# Mutational analysis of a minibinder against an AraC-type DNA-binding domain-containing protein

The site on this Eubacteriales protein, which contains an AraC-type DNA-binding domain, posed a mixed chemical problem. Aromatic and aliphatic side chains lay among histidines and charges of both signs, so a 94-residue helical minibinder had to cover nonpolar surface while accommodating polar groups. All structures and binding effects described here were computational predictions, not measurements.

Target sequence: MLGCKAPEPLSFSVCGQLISPSGFLHHRRCFAETVLILVTEGALYLNANGSPFALTAGAYILLPTGEEHFGFRSSEGSLSYLWAHFRTKQGFEPVHADDAKGYSYLLPETASVSPSGRTAQLFHQLMDLSLEEQLYTHSMSDYAVSLLLMELSQEYFRTCSTSQSLPGPVVSAREWIKNHYFLPFDLPELAAAIGYSADYLSSLFKRSMGISIVRYTNRLRIKTAKTLLSNHGVSIKEAAFSCGFSDEKYFMKVFKEQEGISPTQYKHSFSRRNIN

Starting binder: MRELVERLIDFLRERRRNGSPQTKDFVDIALEVIESYEEAGLTPDGAERLFRKIHQMAIRALHHAGPDDDLIDVLEELIELVEELQEELERERS

Predicted structure:
Amino acid sequence: MLGCKAPEPLSFSVCGQLISPSGFLHHRRCFAETVLILVTEGALYLNANGSPFALTAGAYILLPTGEEHFGFRSSEGSLSYLWAHFRTKQGFEPVHADDAKGYSYLLPETASVSPSGRTAQLFHQLMDLSLEEQLYTHSMSDYAVSLLLMELSQEYFRTCSTSQSLPGPVVSAREWIKNHYFLPFDLPELAAAIGYSADYLSSLFKRSMGISIVRYTNRLRIKTAKTLLSNHGVSIKEAAFSCGFSDEKYFMKVFKEQEGISPTQYKHSFSRRNIN
Amino acid sequence: MRELVERLIDFLRERRRNGSPQTKDFVDIALEVIESYEEAGLTPDGAERLFRKIHQMAIRALHHAGPDDDLIDVLEELIELVEELQEELERERS
């Protein structure tokens, strides 16, 4: 969780969009400004402050001032993301969810945004404003980026009202899986990483979530695979291994069980929609 | 028009080498902006938008500049360079 106590609007600096046809590897960067990245197409593989992230369409990451970040894996196909730089006197700091009082902005470091939310629209509004030199444009950009961060914070609060009923071990497992699903792992590894026995965690997770850890992990992996397969340059094999499957045959089975059609059939449907 | 963008890159890289910490920070952001435009496949319209964005960034940074003489000098020189590049790009398109 990241929080900021700024009473004034955020100070906008610059924003833009990256579009890459294939093979994008993010340069090593460390800025004196806070950075927001929202992926709109493909997958961005970013290490931030020593932690790896796989960001697919609809996912954002917030990078506080002075955090080093770099690409640890090239994008498999086309990639598009929106990015924005801004500053605050207070900065964004790590916050425990129990200490949320008094923050003007409070959001996870990374999350997927709701399709019903306004995040992409507000980002494009900010981009449009940043290209104009009118009397109020500087002030409007500050409020536009502030509104964007408030919308992201509001998405968190909507999610929080559903998550507060979950046991602590289940919340920890869910967060760990969201950060590690793109690599192979087993239940003992997950359980050891968060300090619980595998049998205890497995039973508790299934009772609380209504599905097993394996099924939850596969659901995340298939969601990412669908995003990758919508790109013309990504093979079935590449999608499977990029999502953390170690066996292509198992991937094809899980994908068909979840989607009702094979990965090959799914990829073909985009060829008819995306005339290139 | 690629020559025009290379002149911009060369200026930024040279001023970064011995620049103040704030100058280095600004240059790193400006180079990220240029990279975004180059990755998208730079066209004459794209170059025009790039120069306008760098110009706006430099003006905004100058308004917020503290007592950092190096940053102020770099930003004033950058504004002049970008205005020259904009004029040169317009002549190439006419």

Binder helix 2 initially lay against target H27, R29, F31, W83 and H85, while helix 3 met target F12, V14, L131, E133, H138 and D142. Each round introduced binder mutations into the parent sequence, the best design up to that point.

## Round 1: E35->Y, E39->L, I59->N

Computationally, the binder carrying E35->Y, E39->L and I59->N bound far less favorably than the parent sequence. In helix 2, E35 had hydrogen-bonded to target H27 and formed a salt bridge with R29, while E39 had hydrogen-bonded to target S20. I59 had no stable contact. The variant could not be placed reliably, plausibly because both carboxylates were gone, although the mutations were not separated.

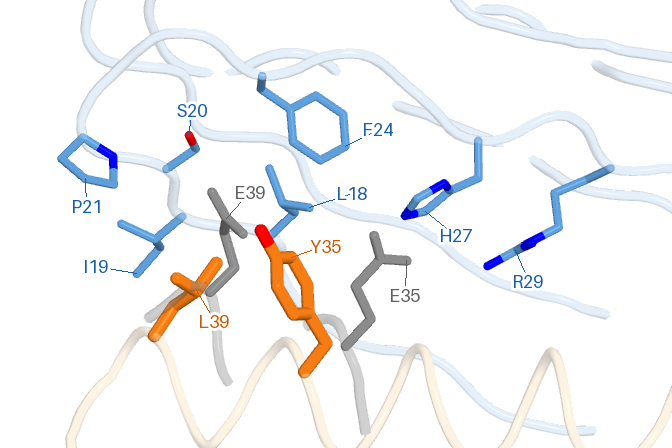
E35->Y and E39->L near target S20, F24, H27 and R29, with old side chains gray, new ones orange and target residues blue. Throughout, dashed lines are the polar contacts of just the one model drawn; some don't hold up in repeat predictions, and the text doesn't count them.

## Round 2: R60->E

The R60->E form was predicted to perform far worse than the parent sequence. From helix 3, R60 had packed against target F12 and H138, hydrogen-bonded to H138 and the F12 backbone, and paired with D142. No dependable binding arrangement emerged with glutamate, which presumably could not donate those hydrogen bonds and would repel D142.

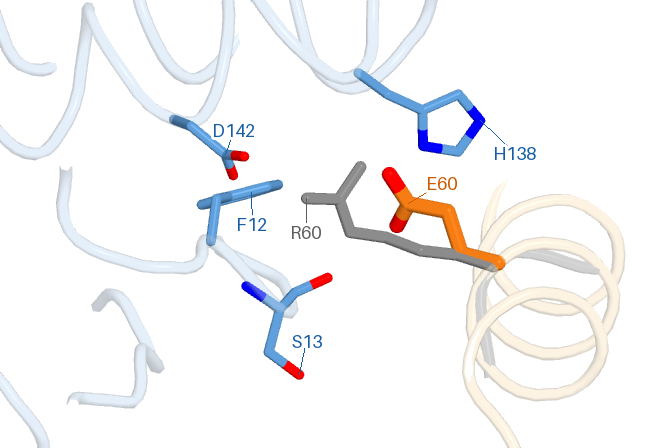
R60->E, overlaid on the parent's pose, with target F12, S13, H138 and D142.

## Round 3: D25->N

The D25->N variant's modelled binding outperformed that of the parent sequence, and the mutation was kept. In helix 2, D25 had only rested against target A32. Asparagine preserved that contact and added a hydrogen bond to the A32 backbone, probably because its amide can donate where a carboxylate cannot. Binder R60 also gained packing against target S13.

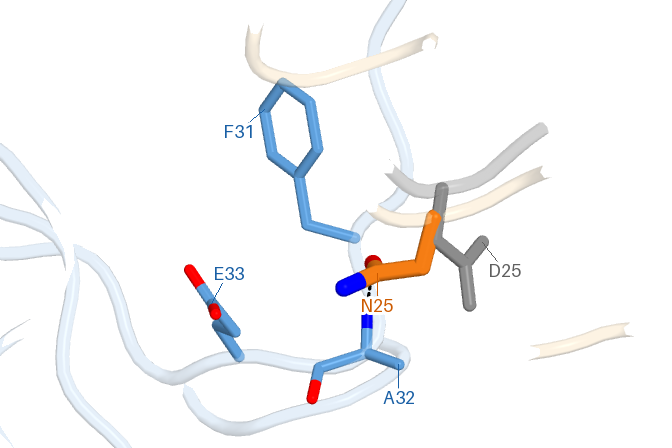
D25->N beside target F31, A32 and E33.

## Round 4: M57->F

Computed binding placed M57->F far above the parent sequence, and it was carried forward. In helix 3, methionine had touched target V14, whereas phenylalanine covered both S13 and V14. The broad, rigid ring likely fitted this strand surface better. Binder K53 gained contact with target L131, although binder Q56 lost its hydrogen bond to that residue's backbone.

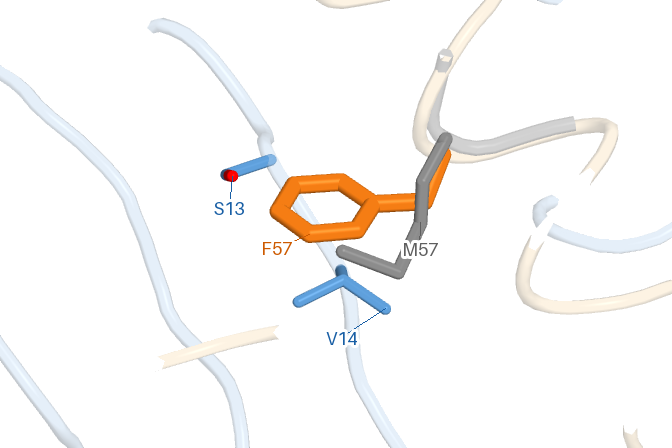
M57->F beside target S13 and V14.

## Round 5: D28->L, V33->E, E35->R

With D28->L, V33->E and E35->R, predicted binding was far less favorable than that of the parent sequence. The binder adopted another pose, in which these helix 2 positions no longer engaged target F31, W83, and H27 and R29, respectively. A charge against the W83 ring or an arginine facing target R29 could each have contributed.

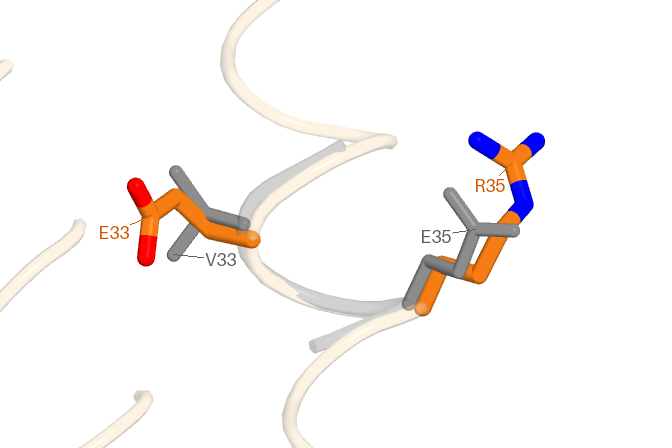
V33->E and E35->R, with the old binder overlaid on the variant's pose and no target residue close enough to draw.

## Round 6: A61->E

Against the target, the A61->E form performed worse in the model than the parent sequence. This helix 3 alanine had made no lasting contact. Glutamate gained a hydrogen bond to target S13 and a salt bridge with R87, but approached the like-charged target E33, and binder D28 lost contact with target F31. These costs apparently outweighed the new bonds.

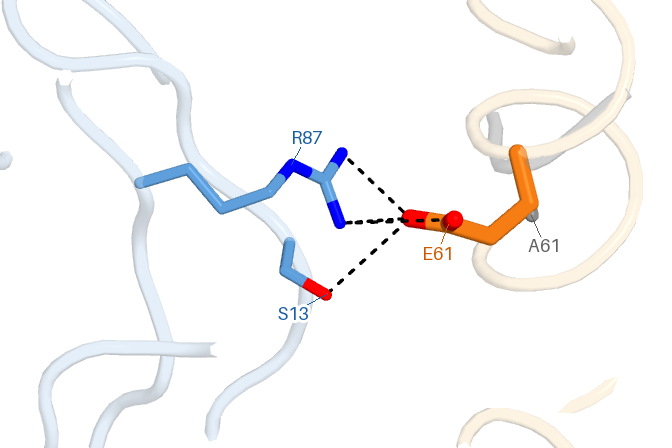
A61->E beside target S13 and R87.

## Round 7: E32->Q

The E32->Q variant's predicted binding fell short of the parent sequence. Like the helix 2 glutamate, glutamine packed against target R29 and F31 and hydrogen-bonded to H85, and it added a hydrogen bond to R29. The contacts therefore did not explain the decline, though losing negative charge near R29 may have mattered.

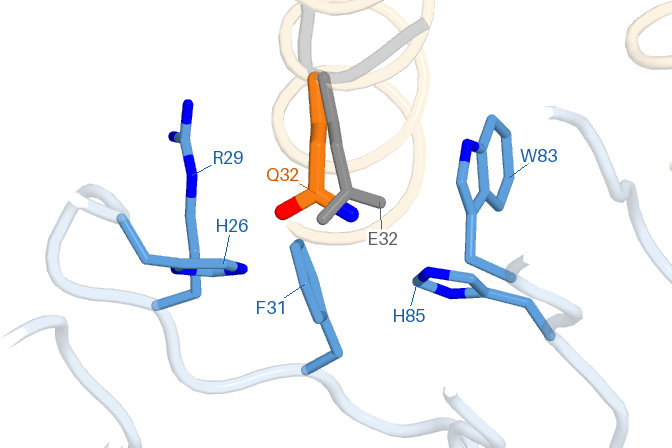
E32->Q among target R29, F31, W83 and H85.

## Round 8: Q56->Y, F57->M

The calculations placed Q56->Y with F57->M below the parent sequence. Y56 still lay against target E133 but lacked the glutamine's hydrogen bond to it, and M57 touched target V14 without reaching S13. Binder K53 lost packing against target V14 and L131, while binder R60 gained a bond to the target F12 backbone. Given round 4, the return to methionine probably accounted for some of the decline.

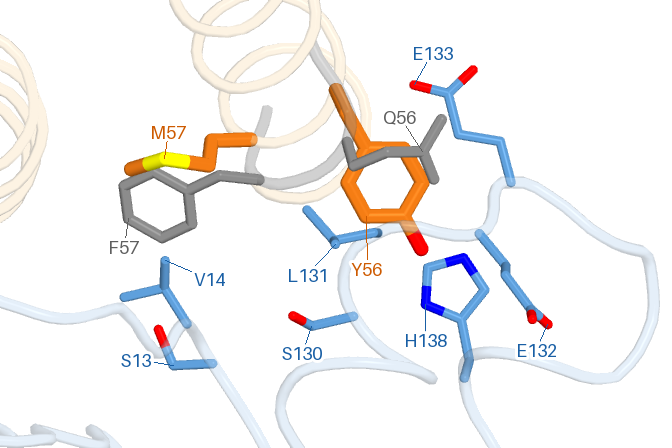
Q56->Y and F57->M near target S13, V14, L131 and E133.

## Round 9: D28->P

Computationally, the binder carrying D28->P bound less favorably than the parent sequence. D28 had packed against target F31, whereas proline had no consistent contact and the binder sat differently. Proline lacks a backbone amide hydrogen and may have distorted helix 2.

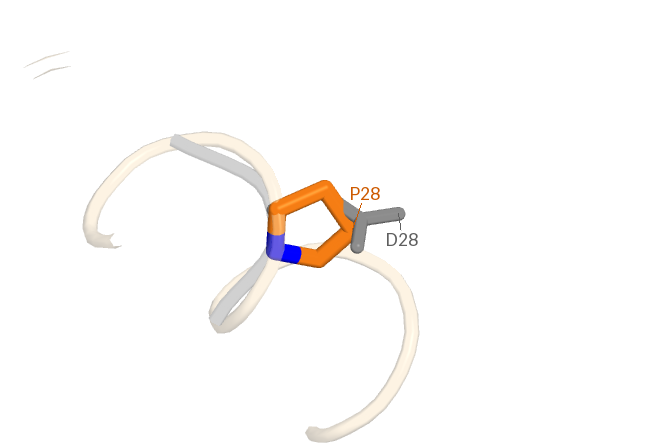
D28->P, with the old binder overlaid on the variant's pose and no target residue within drawing range.

## Round 10: E39->R

The E39->R form was expected to perform far worse than the parent sequence. Arginine kept contact with target F24 but lost the packing and hydrogen bond to S20. Further along helix 2, binder D28, I29 and E32 lost interactions with target F31, E33 and H85, respectively. The longer, oppositely charged side chain thus appeared to unsettle much of the helix's interface.

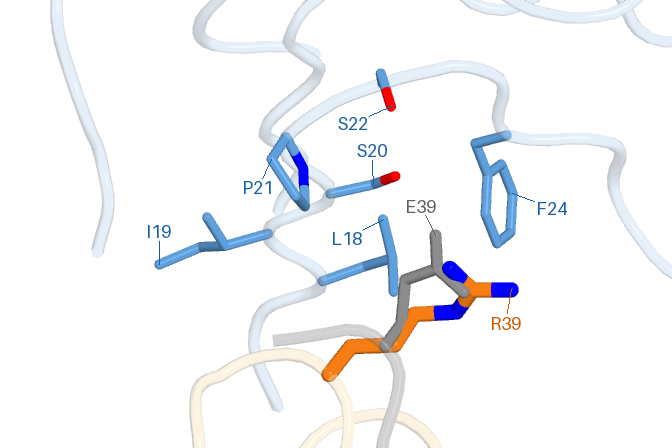
E39->R near target L18, S20 and F24.

## Round 11: E35->S, Q56->N, F57->Y

In the model, the variant with E35->S, Q56->N and F57->Y greatly underperformed the parent sequence. The pose shifted, and S35 made none of the glutamate's contacts with target H27 and R29. N56 left target E133 to hydrogen-bond with S13 and touch V14, while Y57 lay against target V14 and W83 instead of S13 and V14. Binder E32 also lost its bond to target H85, and binder K53 its contact with target L131. No single mutation could be held responsible.

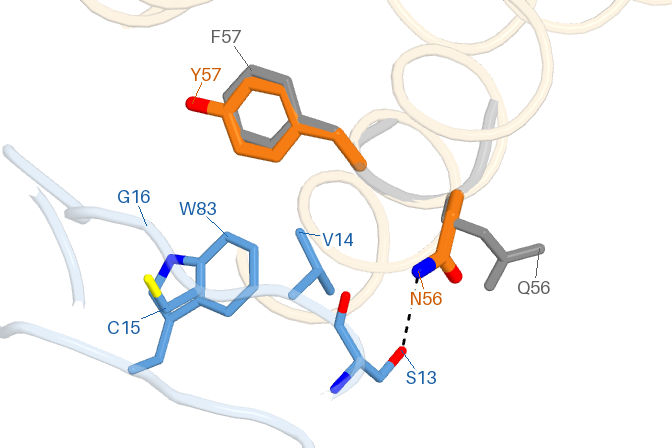
Q56->N and F57->Y near target S13, V14 and W83, with the old binder overlaid on the variant's pose.

## Round 12: K53->H, H55->R, H64->Y

Predicted binding placed K53->H, H55->R and H64->Y together above the parent sequence, and all three helix 3 mutations were retained. H53 kept the lysine's hydrogen bond to the target C15 backbone and its packing against L131, but not V14. Where H55 had only grazed target E133, R55 formed a salt bridge. H64 had been marginally near target S11, whereas Y64 packed against target R87. Binder E39 also gained contact with target L18. Charge pairing and added packing were both plausible contributors, but neither was isolated.

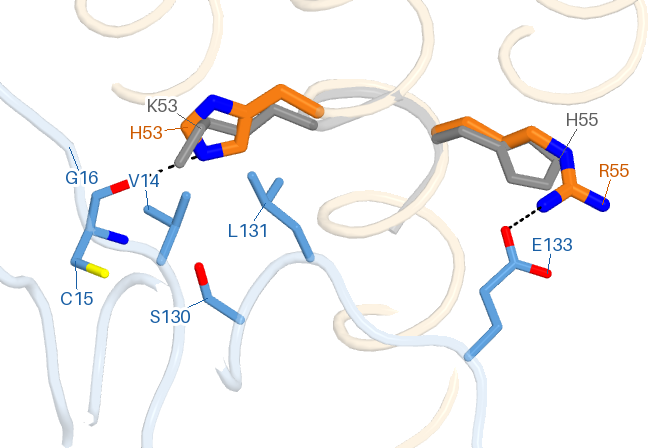
K53->H and H55->R near target V14, C15, L131 and E133.

## Round 13: D28->H, E32->I, V33->G

The binder carrying D28->H, E32->I and V33->G was computed to bind far less favorably than the parent sequence. D28 and E32 had both packed against target F31, E32 had hydrogen-bonded to target H85, and V33 had touched target W83. The variant's position on the target was uncertain. Isoleucine cannot make that hydrogen bond, and glycine removes packing and tends to destabilize helices, so several causes were possible.

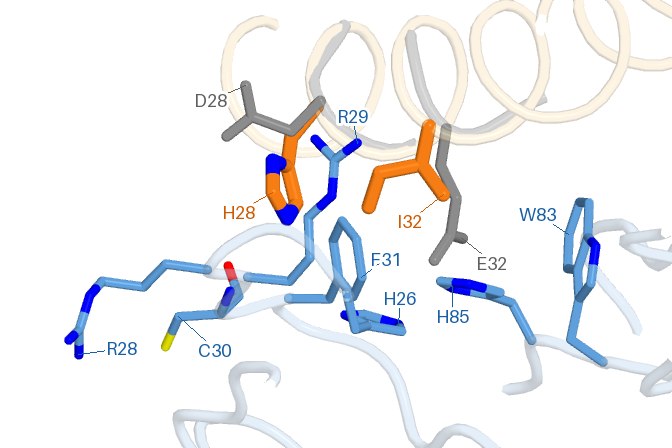
D28->H and E32->I, overlaid on the parent's pose, near target R29, F31, W83 and H85.

## Round 14: L31->Q, A65->S

The form with L31->Q and A65->S was predicted to perform better than the parent sequence, and both mutations were kept. Neither original residue had a persistent contact. Q31, in helix 2, only brushed target R29, as did the loop residue S65 with target R87. Binder E35 gained packing against target F24, while binder F57 and H63 lost contact with target S13 and H138, respectively. These small changes did not clearly explain the gain.

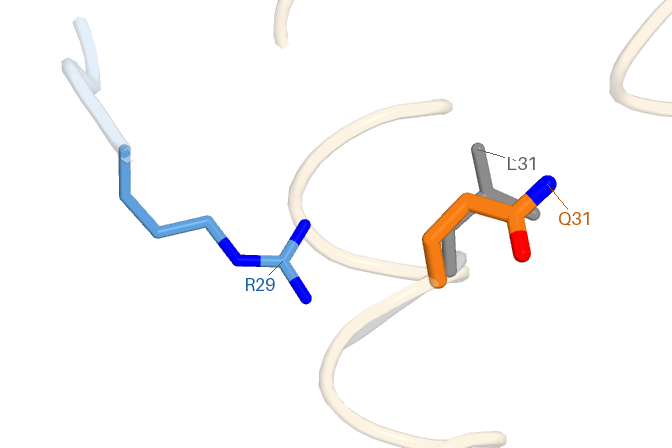
L31->Q beside target R29.

## Resulting design

The round 14 variant was the best overall, combining D25->N, L31->Q, K53->H, H55->R, M57->F, H64->Y and A65->S. Its predicted binding was far better than that of the starting binder, and its interface was modelled with confidence. In this model, binder Y64 lay against target H138, and binder A40 formed a backbone hydrogen bond with target I19.

Final binder: MRELVERLIDFLRERRRNGSPQTKNFVDIAQEVIESYEEAGLTPDGAERLFRHIRQFAIRALHYSGPDDDLIDVLEELIELVEELQEELERERS

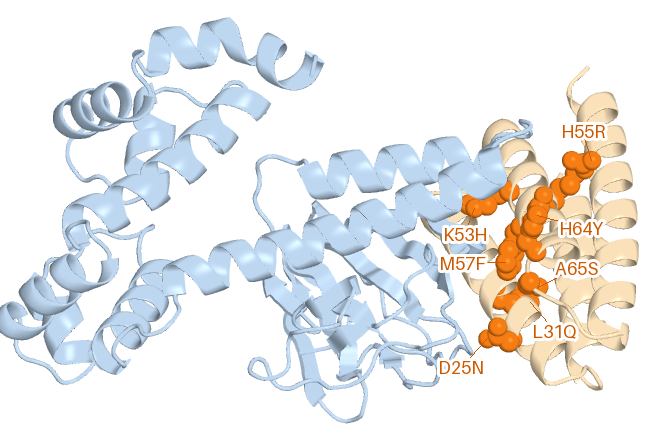
The final complex, with the target pale blue, the binder pale orange and the side chains that differ from the start as orange spheres.

## What the predictions favored at this site

On binder helix 2, the predictions favored a hydrogen-bond donor at position 25 for the target A32 backbone, and glutamates at 32, 35 and 39 facing target H85, the H27/R29 pair, and S20, respectively. Single mutations supported the choices at 25, 32 and 39, whereas position 35 changed only in combinations. Binder D28, I29, V33 and S36 completed the contact with target F31 and W83.

On helix 3, the clearest preferences were phenylalanine at 57 over target V14 and arginine at 60 among target F12, H138 and D142. The best design also held H53 at the target C15 backbone, R55 and Q56 at target E133, and Y64 at the edge, although their individual contributions were unresolved.

The predictions disfavored reversing the charge at binder positions 39 or 60, neutralizing 32, placing proline at 28, and adding a carboxylate at 61 near target E33. Extra hydrogen bonds did not by themselves improve predicted binding, and the favored designs extended the interface while preserving its existing charge pairs.